# Mutating a minibinder against a phage gp6-like head-tail connector protein

The target was a phage gp6-like head-tail connector protein from Bacillales.

Target sequence: MIHMTVDENIVKEFKEHVRISHDSENDSLKRKLVASYADIQEKCGSFDINKHSRGKELVFERTRYVINDALEYFDKNFISQLNSLSFELYEPSEEGASDETF

Starting 66-residue binder: SPTEELRAEIREKVAKFEPQLRQIVRLNLDVLKDPRDLLGMLEQFYAIHGDGNVKRLIEMVEEFLA

Backbone model:
């Protein structure tokens, strides 16, 4: 339904966060932010990046790691924050043996 | 090695769990030097939610660490 809600405002906020002042890389930055948003949600659970500031911070930090060619260190360096987000977003559900396993 | 075999077993068995639980376990297995420390994290998770699926996950992990 809603794919990724990374809009131009999120790109602008990210650029301010990392102090990029030009517009020449906006499409590339947006793609990286979309990828990071998807990755954080896959690991931790769904959230609205426009309303959840801790989730947004993790998306920004992952994207900074991507830009700095350091992505391999992100999970280890942020494991405590990733776990905390996961605990917050966790939605207990019925035993789901039928949907994914067979 | 026994440690790597333990990681592989846990990773295989969590595939049956809810996606959120599966992903948090897999993430922590990639980060933890000793997979036996996974129980401490799961116990905290259970203390917050009290969810039966988290309890079953703890029980599964305990079987490998016995």
């Amino acid at each position: 339904m809603i794919h990724m809600t990374v809009d131009e405002n999120i790109v602008k906020e990210f650029k301010e966060h990392v102090r990029i002042s030009h517009d020449s890389e906006n499409d590339s930055l947006k793609r990286k932010l979309v990828a990071s948003y998807a990755d954080i949600q896959e690991k931790c659970g769904s959230f609205d990046i426009n309303k959840h500031s801790r989730g947004k911070e993790l998306v920004f930090e992952r994207t900074r790691y991507v830009i700095n060619d350091a992505l391999e260190y992100f999970d280890k360096n942020f494991i405590s924050q990733l776990n905390s987000l996961s605990f917050e977003l966790y939605e207990p559900s019925e035993e789901g043996a039928s949907d994914e396993t067979f | 090695s026994p440690t790597e075999e333990l990681r592989a077993e846990i990773r295989e068995k969590v595939a049956k769990f809810e996606p959120q639980l599966r992903q948090i376990v897999r993430l922590n297995l990639d980060v933890l030097k000793d997979p036996r420390d996974l129980l401490g994290m799961l116990e905290q998770f259970y203390a917050i939610h009290g969810d039966g699926n988290v309890k079953r996950l703890i029980e599964m992990v305990e079987e490998f660490l016995a």

The site included target residues Lys43, Asp75, Lys76, Ile79 and Leu82, contacted by binder helix 2, and the aromatic pair Phe87 and Tyr90, contacted by several binder helices. All structures and binding outcomes here are computer predictions, not measurements. Each variant was built on and compared with the template, the best design up to that point.

## V31R/D51F

Our calculations indicated that V31R/D51F strongly disfavored complex formation. Binder Val31 had packed against target Asp75, Lys76 and Ile79, while binder Asp51 had hydrogen-bonded to target Tyr90. Both replacements were bulkier, and phenylalanine cannot make that bond. The variant could not be placed reliably on the target, leaving the cause unresolved.

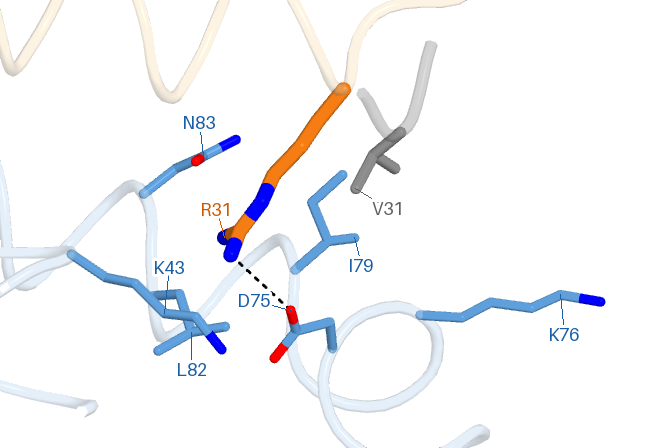
V31R near target Asp75, Lys76 and Ile79, with the old side chain gray, the new one orange and target residues blue. In every panel, a dashed line is a polar contact in that particular model; the discussion ignores those that don't recur across predictions.

## V31L/F45M

For V31L/F45M, the predicted outcome was a loss of affinity. Binder Leu31 kept target Asp75 and Ile79 but lost Lys76, and nearby helix 2 contacts also lapsed. In helix 3, Met45 still touched target Phe87 and Tyr90. Either a poorer fit at position 31 or the missing ring at 45 could have been responsible.

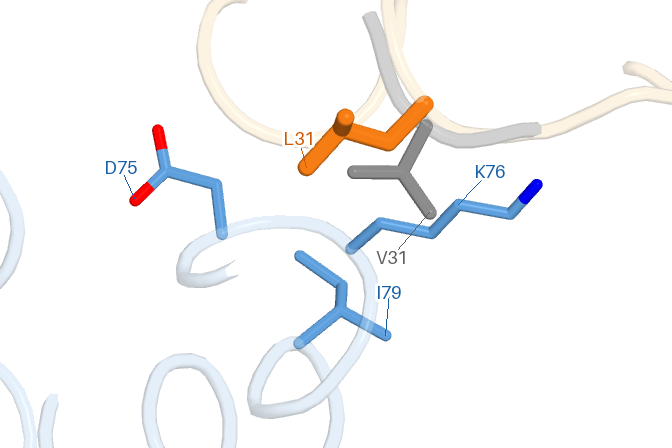
V31L beside target Asp75, Lys76 and Ile79.

## V54A

V54A pushed predicted binding downward. Valine in binder helix 4 had packed against target Tyr90, whereas alanine made no lasting contact. The shorter side chain probably left part of the tyrosine ring uncovered.

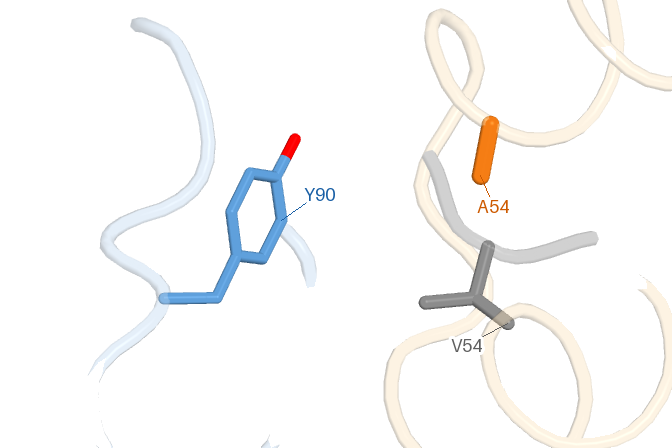
V54A beside target Tyr90.

## Q23R/N28T

Modelling indicated that Q23R/N28T disfavored association. In binder helix 2, Gln23 had packed against target Lys43, but Arg23 only grazed target residues 42–45. Thr28 preserved the hydrogen bond to target Asn83 while losing Ile79. Binder Met41 and His49 also lost interactions with target Phe87, suggesting a wider loosening that could not be assigned to either mutation.

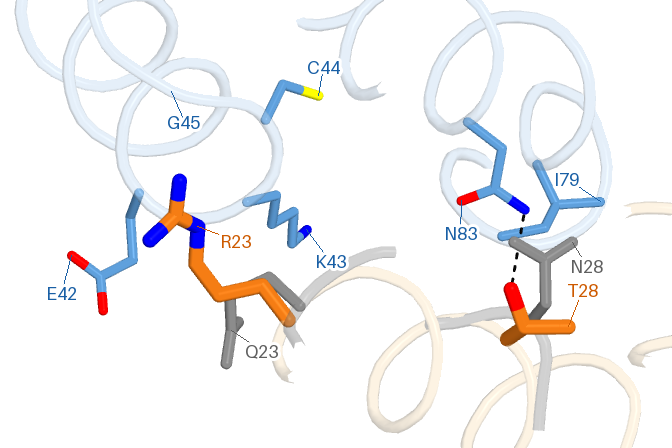
Q23R/N28T with target Glu42, Lys43, Ile79 and Asn83.

## Q23R/G52K

The predicted result of Q23R/G52K was a gain of affinity, and this variant became the template. Binder Arg23 now hydrogen-bonded to the backbone of target Glu42. In helix 4, Lys52 brushed target Glu94 and Ala97, where glycine had made no persistent contact. The pose shifted, bringing binder Lys16 and Phe17 against the target's terminal Phe102. Added positive charge may have suited these acidic surroundings, although neither mutation was tested alone.

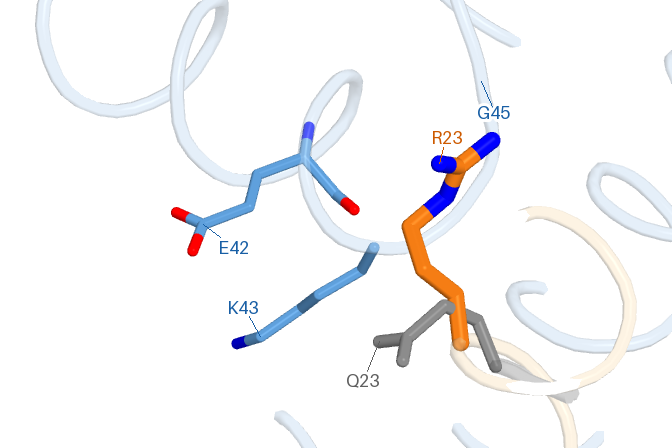
Q23R near target Glu42, Lys43 and Gly45.

## K16W/V31H

K16W/V31H drove computed binding sharply downward. Binder Lys16, in helix 1, had packed against target Phe102 and shared a backbone hydrogen bond with it. Trp16 did neither, and binder Glu18 and Asn53 also lost Phe102. His31 retained target Asp75 and Lys76 but not Ile79, plausibly because a polar ring suited that hydrophobic neighbor less than valine did.

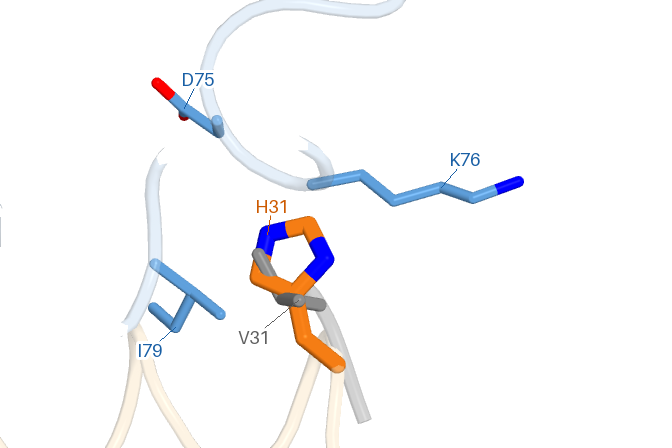
V31H beside target Asp75, Lys76 and Ile79.

## Q20R/L27G

The calculations indicated that Q20R/L27G heavily disfavored the complex. Binder Arg20 stayed against target Tyr90 but lost glutamine's hydrogen bond to the Glu91 backbone. Gly27 gave up leucine's packing against target Lys43, Ile79 and Leu82, probably leaving a gap and making helix 2 more flexible. The shifted pose gained a salt bridge from binder Arg23 to target Glu42 but lost contacts with Phe102.

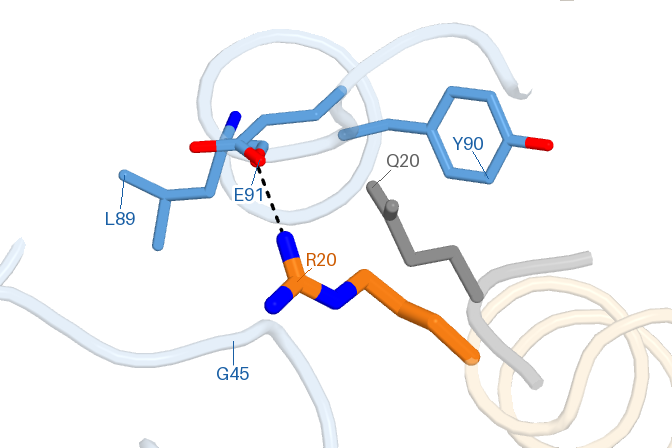
Q20R near target Leu89, Tyr90 and Glu91.

## L21F/F45Y

For L21F/F45Y, the prediction was a loss of affinity. Binder Phe21 packed against target Tyr90, as leucine had. Tyr45 kept target Phe87 but exchanged Tyr90 for Asn83 and Ser84, and binder Lys16 and Phe17 left target Phe102 as the pose moved. The extra bulk at either position may have displaced the binder.

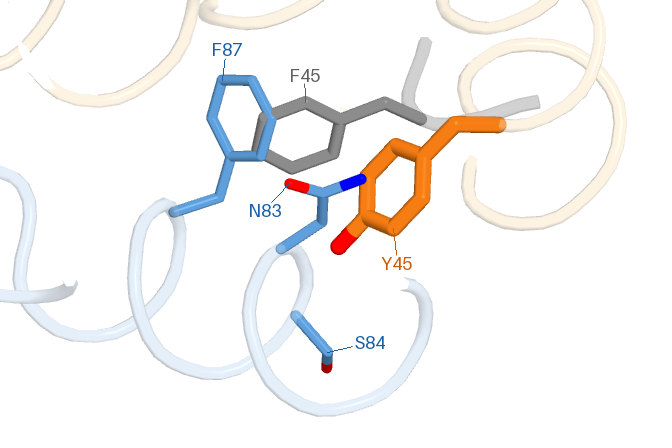
F45Y with target Asn83, Ser84 and Phe87, the old binder superposed on the new pose.

## R23Y

R23Y sent predicted binding steeply downward. Binder Tyr23 hydrogen-bonded to target Glu42 and packed against Glu42 and Lys43, so local contact was not lacking. However, arginine's charge and backbone hydrogen bond were gone, and binder Lys16 and Glu18 lost interactions with target Phe102. A flexible cation probably suited this helix end better than a rigid ring.

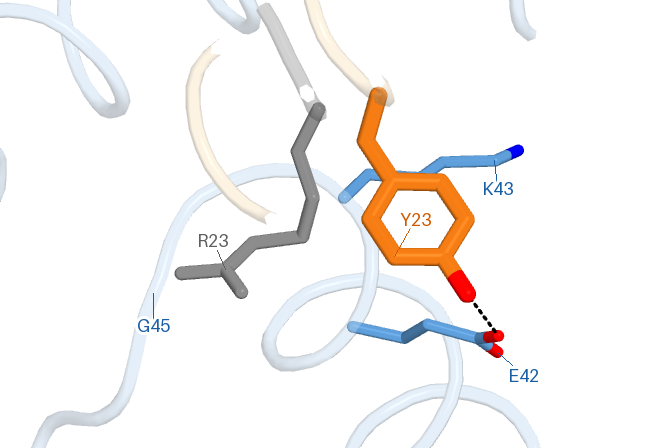
R23Y beside target Glu42, Lys43 and Gly45.

## L27F

Our calculations indicated that L27F favored complex formation, and it was carried into the template. Binder Phe27 kept target Lys43 and Leu82 and traded Ile79 for Asp75, while binder Leu32 picked up Ile79. Binder Arg23 exchanged its hydrogen bond for packing against target Lys43. The larger ring probably filled this partly hydrophobic patch more completely.

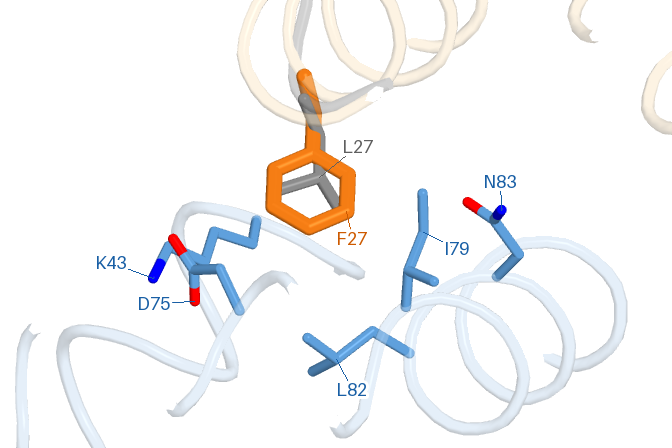
L27F among target Lys43, Asp75, Ile79 and Leu82.

## Q20R

For Q20R alone, the predicted outcome was reduced affinity. Binder Arg20 again packed against target Tyr90 without the hydrogen bond to the Glu91 backbone. No other contacts changed, suggesting that the length and geometry of glutamine's amide mattered more here than a positive charge.

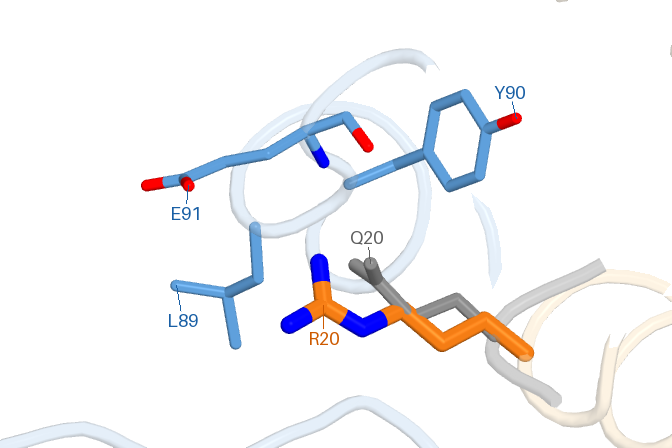
Q20R beside target Leu89, Tyr90 and Glu91.

## E18L/Q20F

E18L/Q20F pushed modelled binding far downward. Binder Glu18, in the loop before helix 2, had contacted target Gly96 and Phe102, and phenylalanine could not reproduce the side-chain hydrogen bonding of Gln20. No dependable binding arrangement emerged, so the effects of the two hydrophobic replacements could not be separated.

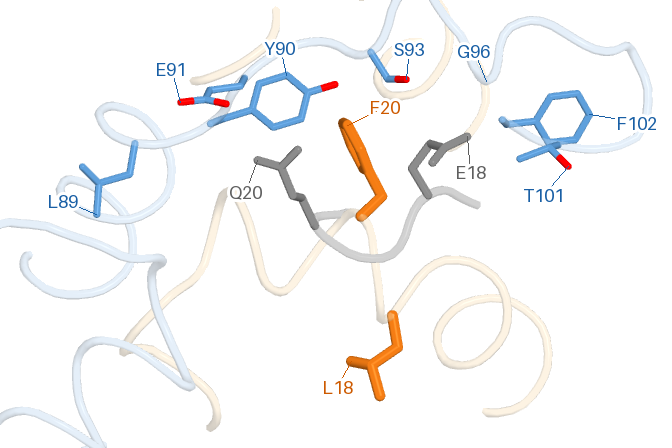
E18L/Q20F superposed on the template's pose, near target Tyr90, Glu91, Gly96 and Phe102.

## K52Y

Modelling indicated that K52Y disfavored association. Binder Lys52 had only skimmed target Ala97, and Tyr52 made no stable contact. That small difference hardly explained the result, although lysine may have provided longer-range attraction to the acidic target tail.

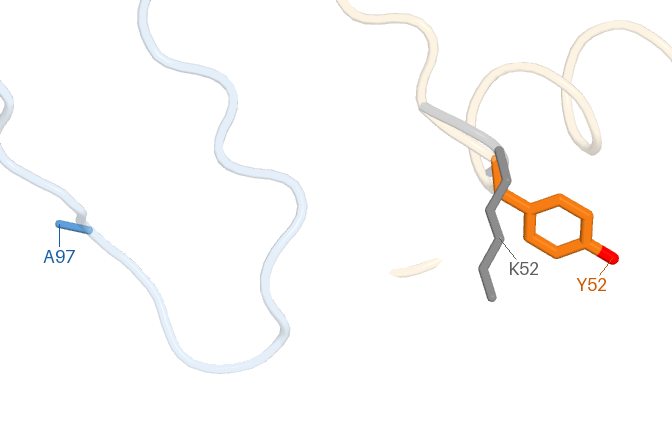
K52Y near target Ala97.

## F27L/K33P

The expected consequence of F27L/K33P was a loss of affinity. Binder Leu27 returned to target Ile79 and lost Asp75, largely restoring the earlier contacts. Binder loop position 33 stayed clear of the target as either residue. The result agreed with a preference for phenylalanine at 27, although proline may also have affected the loop.

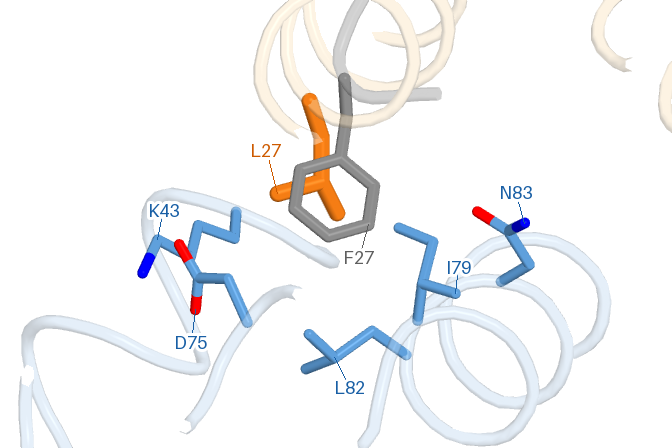
F27L among target Lys43, Asp75, Ile79 and Leu82.

## D51I/N53W

D51I/N53W left predicted binding about where it was, and the template was retained. Binder Ile51 kept packing against target Tyr90 but lost the hydrogen bond. Trp53 kept asparagine's contact with target Phe102, added packing against Ser98 and Asp99, and hydrogen-bonded to the Ser98 backbone. These changes may have offset one another, or both may have mattered little.

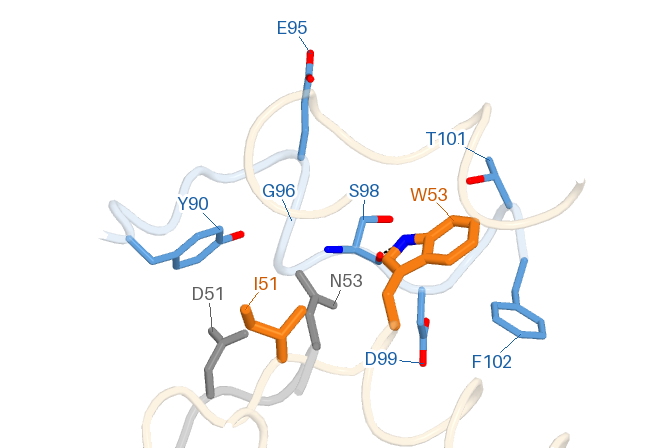
D51I/N53W with target Tyr90, Ser98, Asp99 and Phe102.

## R7F/E18G

The calculations indicated that R7F/E18G favored complex formation, making it the new template. Position 7, in binder helix 1, had no sustained target contact before or after. Gly18 gave up glutamate's contacts with target Gly96 and Phe102 and lightly touched Glu95. In the shifted pose, the backbones of binder Gln20 and Leu21 hydrogen-bonded to Glu95, while Leu21 and Asp51 left target Tyr90. Removing an acidic side chain may have admitted Glu95 to the start of helix 2, but a contribution from Phe7 could not be excluded.

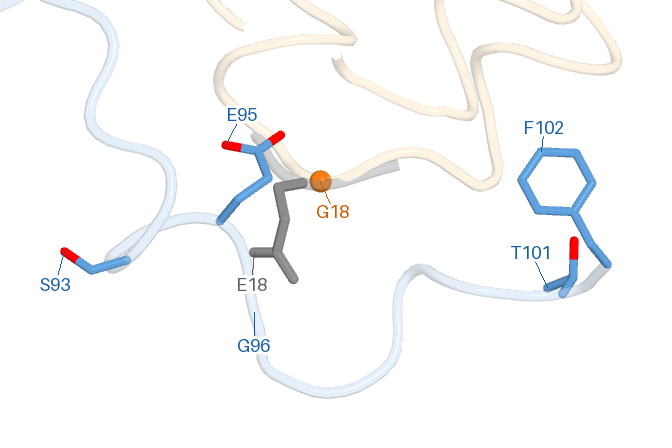
E18G near target Glu95, Gly96 and Phe102.

## Q44E

For Q44E, the predicted outcome was essentially unchanged affinity, and the mutation was not kept. In binder helix 3, glutamate packed against target Phe87 as glutamine had. This contact probably depended on their similar shape rather than on charge.

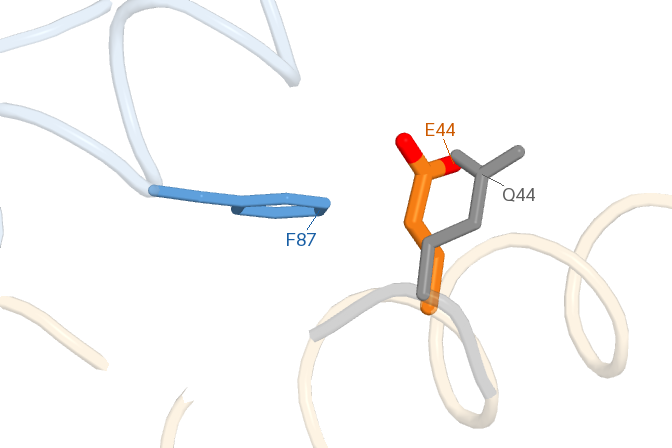
Q44E beside target Phe87.

## F27A/F45M

F27A/F45M moved predicted binding downward. Binder Phe27 had packed against target Lys43, Asp75, Ile79 and Leu82, whereas Ala27 only grazed Ile79. Met45 again retained target Phe87 and Tyr90. Lost packing at position 27 was the more visible cause, although F45M was never tested alone.

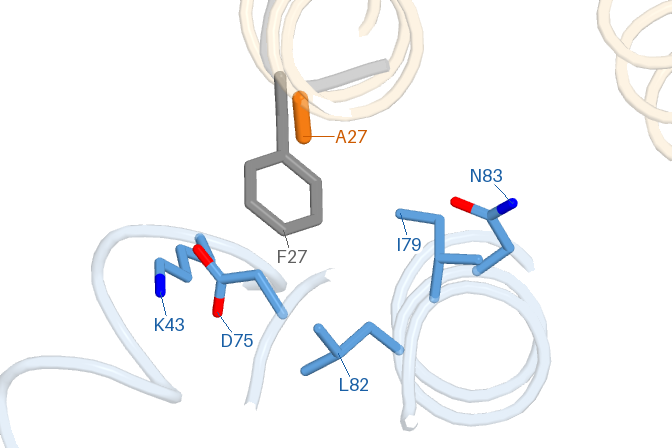
F27A among target Lys43, Asp75, Ile79 and Leu82.

## The resulting design

The best design carried R7F/E18G/Q23R/L27F/G52K. Its predicted binding was far better than that of the starting binder, and its interface was modelled with confidence.

Final sequence: SPTEELFAEIREKVAKFGPQLRRIVRFNLDVLKDPRDLLGMLEQFYAIHGDKNVKRLIEMVEEFLA

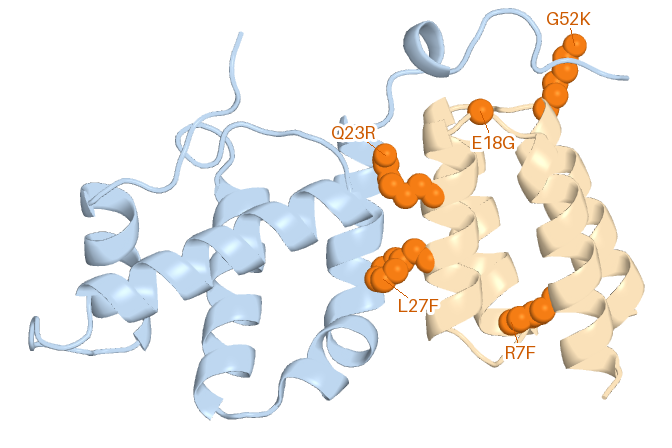
The final complex, with the target pale blue, the binder pale orange and side chains differing from the start shown as orange spheres.

## What the target wants from a binder

The predictions favored hydrophobic coverage of two patches. On the first, formed by target Lys43, Asp75, Lys76, Ile79 and Leu82, binder position 27 preferred phenylalanine to leucine, supported by Val31 and Leu32. On the second, binder Ile24, Met41, Phe45, Ile48 and His49 surrounded target Phe87, with Phe45 and His49 also reaching Tyr90. Valine at binder position 54 was preferred to alanine when tested in the starting pose.

Around these patches, the models favored well-placed polar groups. Binder Gln20 hydrogen-bonded to target Glu95 and the Glu91 backbone, Arg23 to the backbone of target Lys43 and Cys44, and Asn28 to target Asn83. Facing the acidic tail, they favored lysine at binder position 52, which ultimately formed a salt bridge with target Glu100, and glycine at 18, tested only together with Phe7.

The clearest mutations to avoid on these predictions were Q20R, R23Y, K52Y and V54A. Variants with a tiny residue at binder position 27, or any tested replacement of Val31 or Phe45, also fared worse, though each carried a second mutation. Extra contacts alone, such as those of Trp53, did not guarantee better predicted binding.